The binder covered a largely acidic surface on a phage shock protein A (PspA) family protein from Georgenia. Several helical stretches, a short aspartate-rich loop and the end of the target chain formed the site, with a few hydrophobic side chains among the carboxylates.

Target sequence: MGKFSALVKFAAVAGPAVVKVVQKYGPTLTELRKSNPEVFDAVQNQVRKMAEARKAGKSPEVLHRRIAALRDQVAYLRQSADDEGERQRAEDWRVKLDKIEASLPLLSAMSSKAAARERAHIDARIDELSSEILSAYIDEQEEDARQLES

Starting minibinder, 94 residues: NKELTKKGEKLLDKYMKKFLKELKKFVEKNKKLPKEEIRKKHKDFRIKNLKEFSKAFKKLVKDLPPSEEIKRLHQALRFQFIFEMRMIGGAEIQ

A model of the two together, with the target as the first chain:
């Protein structure tokens, strides 16, 4: 009971795109919680890390922390890939994260109002990546759970 | 049951050591194949090792009455094994 409620709360903090993934995967997550609680806990922990990275501090440090958390998750997915397609997808995420991080110093060259607007755009791009990465993680966990049942 | 958990963890450690030994042979045997083929074969290799562990765990508990604690311990140990095989195997193939 409380673990599923915590997942929803973490997702709300992590961002609207993450909430949509949790909603989309609702039936999968419900089944995992019943049949494979260690797998459910692993998914919840990934969402918690996304939420915690977003809560810490304000300004550029938050964006760096969000990117760092996603880099760790992408590194796992790259190392754990079962085929070249999965590996290349993770590498593409890493490159996108690099590009976002390289653009962060430009915020200090903008007016306060322009920087806030650009930060919102960057947050949205990070939200989108978060949802893609989380979806891939859940897909991997669901595949492994099926093998546990064989 | 704390005693069963320790026995299960020892069994997992045994099968993890077996996996590591076989992984070295797997990498050497397949080193000339394209990376995509190696990843596909490694997935099959990982599944084989998981099935062998699961069979050994069932033998470990065969004389015990079925229980939810035994079922959950088996699932937790299988999850841990899959996770470690994916991490170690990925590092060796990279």

All structures and effects on binding described here were computed, and none was measured at the bench.

The binder met the target with its second and third helices. Helix 2 presented Arg39, Lys43 and Arg46 to acidic residues. On helix 3, Phe79 lay against target Glu38 and Val39, Phe83 and Met87 rested on target Tyr76, and Arg86 reached a cluster of carboxylates. Each variant was made from the incumbent, the best design up to that point, and compared with it.

## Lys43→Glu

With Lys43→Glu, predicted binding weakened sharply. The lysine had rested against target Asp82 and formed a salt bridge with target Glu143. The variant could not be placed reliably, so its contacts were unknown, but a negative charge between those carboxylates was probably repelled. Lys43 stayed.

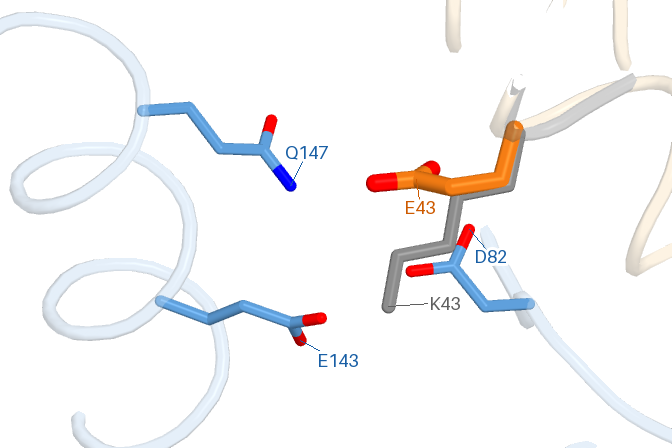
Lys43→Glu overlaid on the earlier pose, with the old side chain gray, the new one orange, and target Asp82, Glu143 and Gln147 blue. Each close-up shows one of several predicted models, with close polar atoms joined by dashes; the text counts only contacts that most of the models share.

## Arg46→Lys

After Arg46→Lys, the binder was expected to bind far more loosely. Arg46 had made a salt bridge with target Asp82, and the lysine variant found no dependable placement. Positive charge alone seemed insufficient, perhaps because lysine lacks the reach and flat, hydrogen-bonding head of arginine. The mutation was dropped.

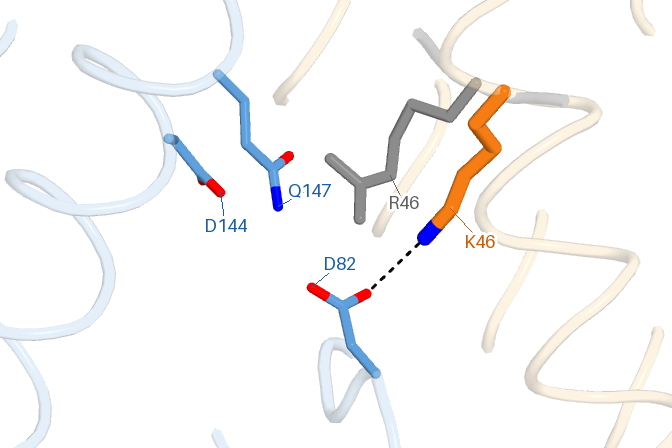
Arg46→Lys beside target Asp82, Asp144 and Gln147.

## Arg39→Gln

For Arg39→Gln, the computed call was much worse. Arg39 had lain against target Asp82, Asp83 and the like-charged Arg87, while pairing with target Glu84. With glutamine, the arrangement of the complex became uncertain. The shorter, neutral side chain may have given up the salt bridge without offering enough packing in return.

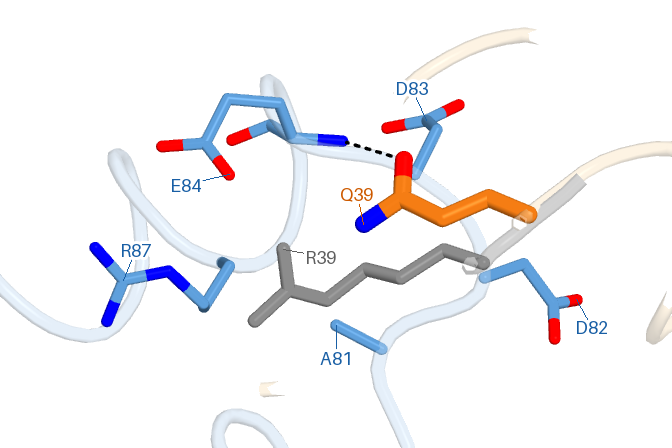
Arg39→Gln near target Asp82, Asp83, Glu84 and Arg87.

## Arg86→His

The Arg86→His variant's modelled binding fell far short of the incumbent's. From helix 3, Arg86 had formed salt bridges with target Asp82, Glu140 and Asp144 and a hydrogen bond to the backbone of target Ser80. No convincing complex emerged with histidine, which was probably too short and too seldom charged to link these groups.

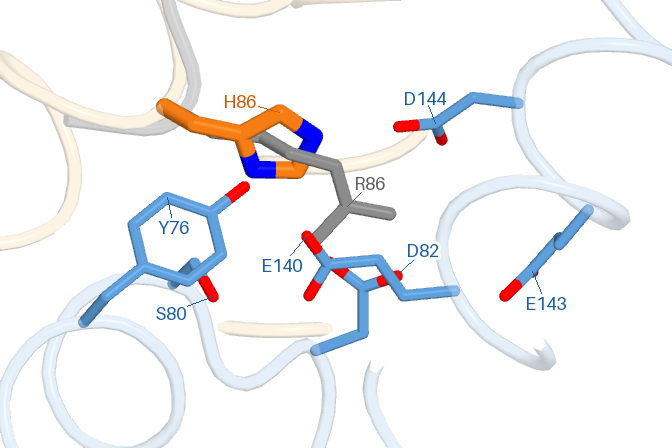
Arg86→His overlaid on the earlier pose, among target Ser80, Asp82, Glu140 and Asp144.

## Arg86→Gln

With Arg86→Gln, predicted binding dropped steeply. The binder again lacked a well-defined position. Glutamine can donate hydrogen bonds but cannot replace salt bridges, so both mutations here suggested that the target's acidic cluster needed a long, positive partner. Arg86 was retained.

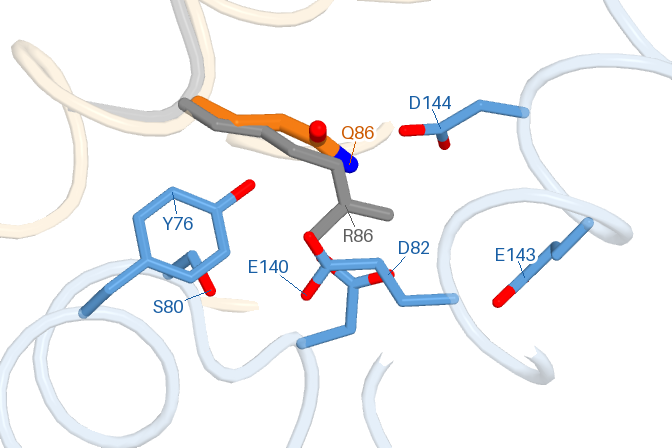
Arg86→Gln overlaid on the earlier pose, with target Ser80, Asp82, Glu140 and Asp144.

## Arg39→Glu

After Arg39→Glu, the binder was predicted to hold much more loosely. The mutation put a carboxylate where arginine had met target Asp82, Asp83 and Glu84. Repulsion was a plausible cause, though the modelled complex was too uncertain to show it. The starting design remained the incumbent.

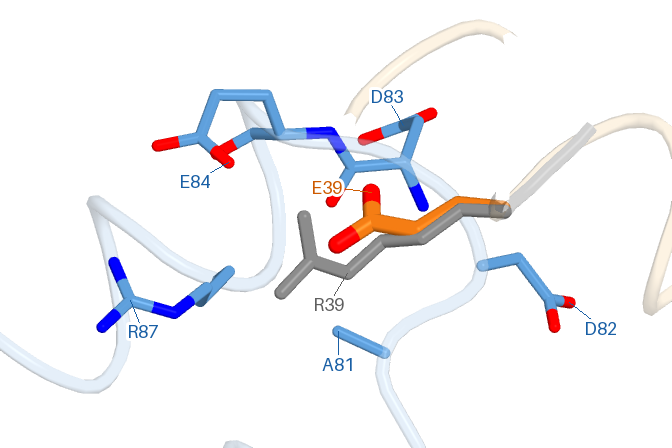
Arg39→Glu overlaid on the earlier pose, near target Asp82, Asp83, Glu84 and Arg87.

## Gln94→Asn

For Gln94→Asn, the computed call was better. At the end of the binder's terminal loop, glutamine had only grazed target Arg78 and Gln79. Asparagine hydrogen-bonded to the backbones of target Gln79 and Ala81, while its own backbone bonded to target Arg78. Being one methylene shorter may have aligned its amide with the target's main chain.

Elsewhere, binder Glu36 gained contact with target Asp83 and a hydrogen bond to the backbone of target Glu84. This variant became the incumbent.

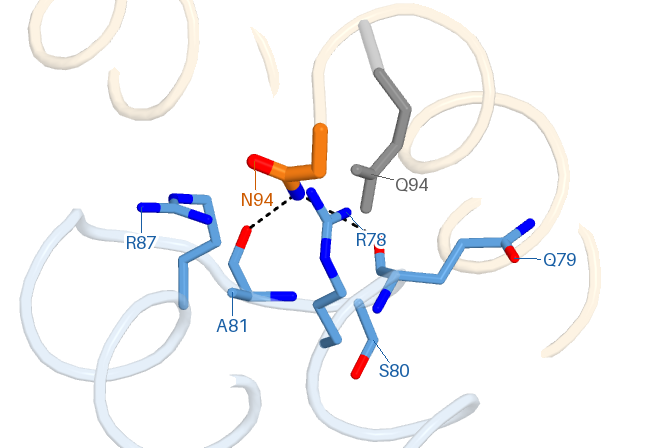
Gln94→Asn beside target Arg78, Gln79 and Ala81.

## Arg39→Val

The Arg39→Val variant's predicted binding greatly underperformed the incumbent's. Arginine had still covered target Asp82 and Asp83 and paired with target Glu84, whereas valine left no trustworthy arrangement to inspect. Its short, branched side chain probably could not reach that surface, and valine is also a poor helix former. It was discarded.

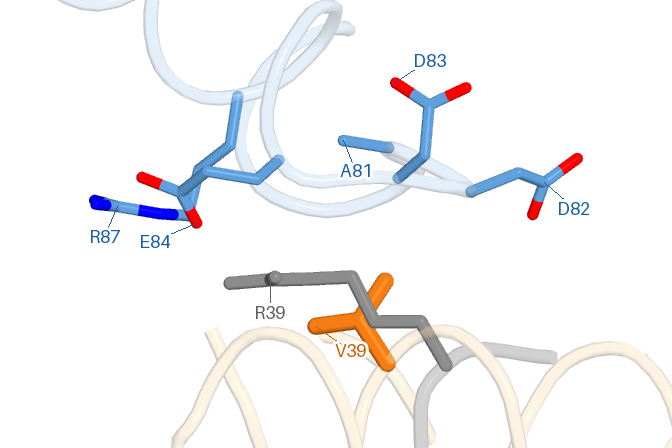
Arg39→Val near target Asp82, Asp83, Glu84 and Arg87.

## Glu36→Tyr

With Glu36→Tyr, modelled binding held about steady. The helix 2 glutamate had touched target Asp83 and bonded to the backbone of target Glu84, while tyrosine made no lasting contact. Those interactions therefore seemed dispensable, hinting that the benefit of Asn94 had come from its own hydrogen bonds. The incumbent kept Glu36.

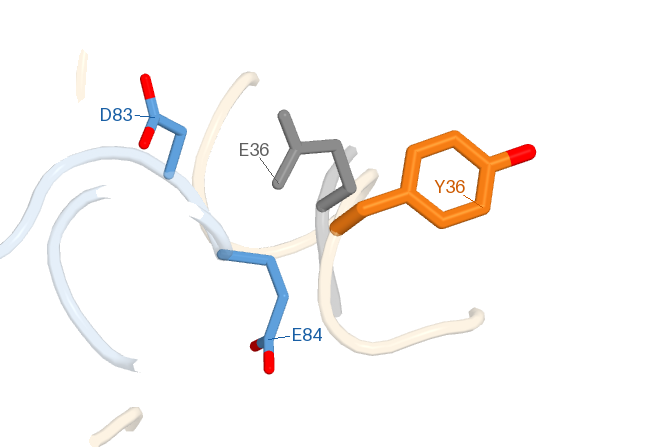
Glu36→Tyr with target Asp83 and Glu84.

## Arg39→Tyr

After Arg39→Tyr, the binder was expected to bind far more tightly. Tyrosine lay across target Asp82, Asp83 and Glu84, giving up the salt bridge but also removing a positive charge from beside target Arg87. Binder Phe79 gained contact with target Gln141, and binder Asn94 with target Arg87, while binder Glu36 drew away from target Asp83.

Relief of repulsion could hardly be the whole explanation, since glutamine and valine had also removed the charge. More likely, tyrosine's broad ring and polar tip compensated for the arginine as smaller residues could not. Tyr39 was carried forward with Asn94.

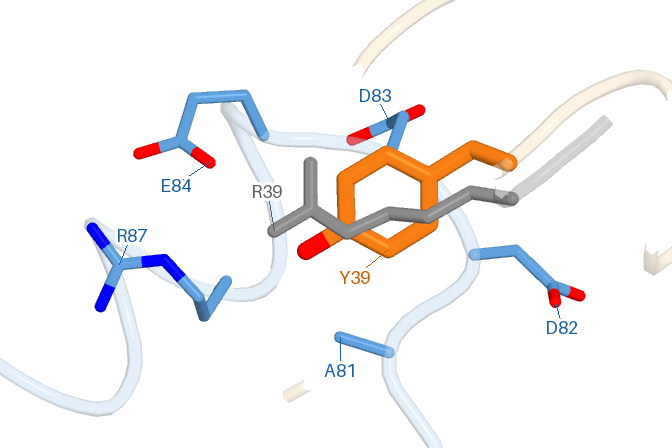
Arg39→Tyr beside target Asp82, Asp83, Glu84 and Arg87.

## Tyr39→Phe

For Tyr39→Phe, the predicted verdict was much worse. The ring still met target Asp82 and Asp83 but no longer Glu84, and the binder shifted. Binder Arg72 lost target Pro37 and its salt bridge to target Glu38, while binder Leu50 moved from target Gln147 to Leu148. New contacts, including a salt bridge from binder Arg46 to target Asp144, did not compensate.

The hydroxyl thus appeared important for seating the binder, although no specific hydrogen bond explained its role. Tyr39 stayed.

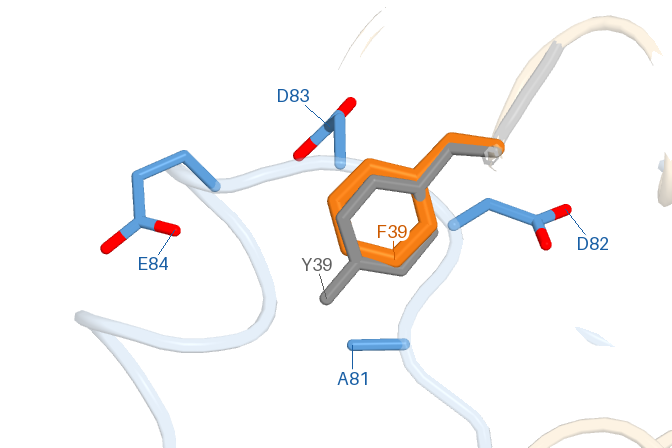
Tyr39→Phe with the old binder overlaid on the new pose, near target Asp82, Asp83 and Glu84.

## Arg46→His

The Arg46→His variant's computed binding trailed the incumbent's by a wide margin. The salt bridge to target Asp82 vanished, histidine found no stable partner, and binder Phe79 lost touch with target Ala42 and Gln141. Together with the lysine result, this suggested a need for arginine's length and shape as well as its charge. Arg46 was kept.

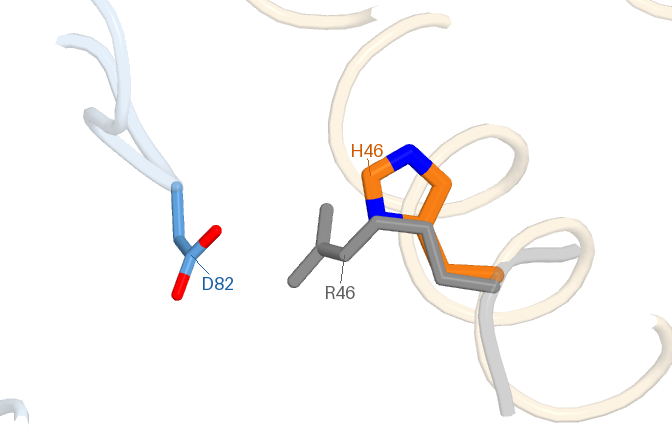
Arg46→His with target Asp82.

## Arg78→Gln

With Arg78→Gln on the binder's helix 3, predicted binding improved. Arginine had rested on target Leu148 and hydrogen-bonded to the backbones of target Gln147 and Leu148. Glutamine touched target Leu148 and Glu149 and bonded to the latter's backbone. Binder Lys58 gained a salt bridge with target Glu149 and binder Lys71 met target Ser150, although binder Ile82 lost target Leu148.

This arginine had no salt bridge to lose, and a smaller amide may have let the target's tail settle closer. Gln78 joined the incumbent.

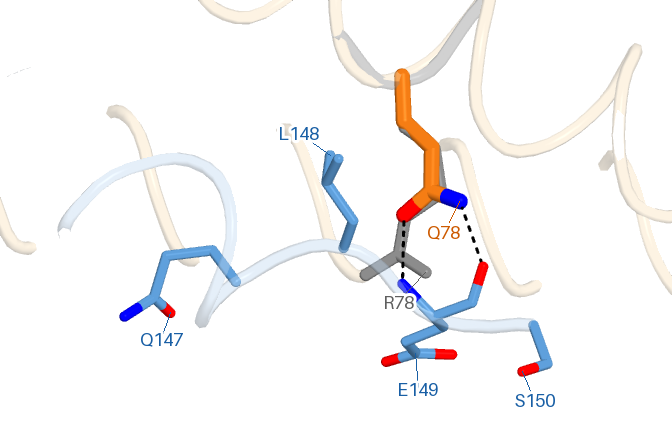
Binder Arg78→Gln beside target Gln147, Leu148, Glu149 and Ser150.

## Lys51→Asn

After Lys51→Asn, the binder was expected to bind much as before. The helix 2 lysine had only brushed target Glu149, and asparagine made no persistent contact, as befitted a peripheral position. Added packing of binder Lys58 against target Glu149 and binder Ile82 against target Gln147 brought no evident benefit. The incumbent stood.

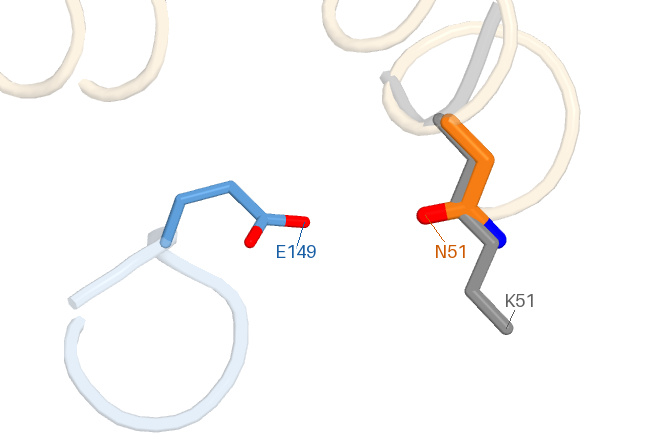
Lys51→Asn with target Glu149.

## Ala76→Met

For Ala76→Met, the computed call was no real difference. Either side chain on helix 3 lay against target Glu38. Methionine apparently fitted, but its extra length found no new partner, and it was not adopted.

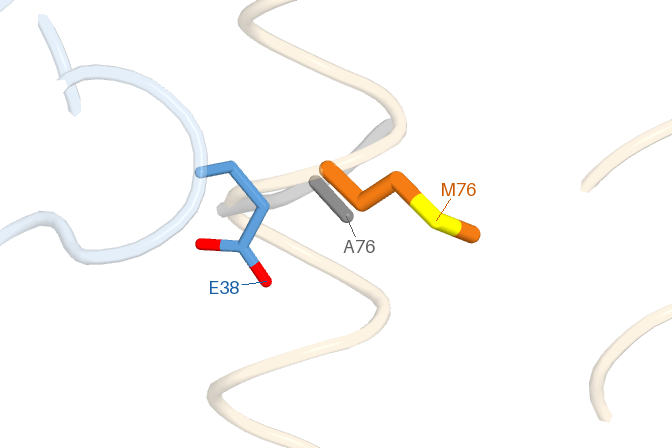
Ala76→Met beside target Glu38.

## What the target wanted

The best design combined Arg39→Tyr/Arg78→Gln/Gln94→Asn. Its predicted binding was far better than that of the starting design, and its interface was modelled with confidence.

Final sequence: NKELTKKGEKLLDKYMKKFLKELKKFVEKNKKLPKEEIYKKHKDFRIKNLKEFSKAFKKLVKDLPPSEEIKRLHQALQFQFIFEMRMIGGAEIN

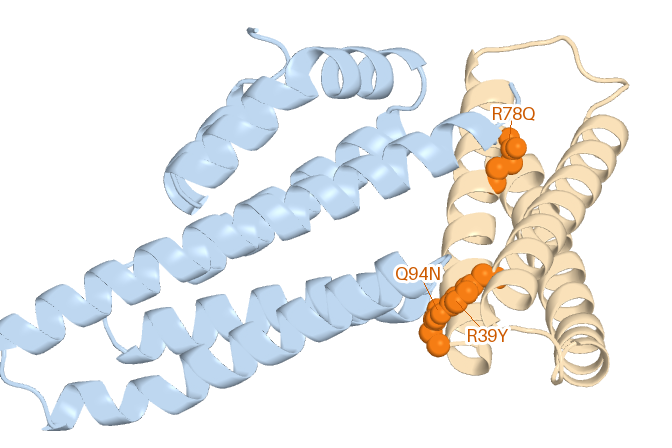
The final complex, with the target pale blue, the binder pale orange, and the changed side chains Tyr39, Gln78 and Asn94 as orange spheres.

The predictions favored a positively charged core on the binder: Arg46 facing target Asp82, Arg86 among target Asp82, Glu140 and Asp144, and Lys43 opposite target Glu143. Against the target's acidic loop, binder position 39 did best with tyrosine, a large ring with a polar tip. Toward the edges, the binder's neutral amides Gln78 and Asn94 suited exposed target backbone. Binder Phe79, Phe83 and Met87 supplied hydrophobic packing but were never varied, while the mutations tried at binder positions 36, 51 and 76 mattered little.

The same predictions argued against acidic residues at binder positions 39 and 43, against small side chains or loss of the tyrosine hydroxyl at 39, and against shorter substitutes for Arg46 or Arg86, including lysine at 46.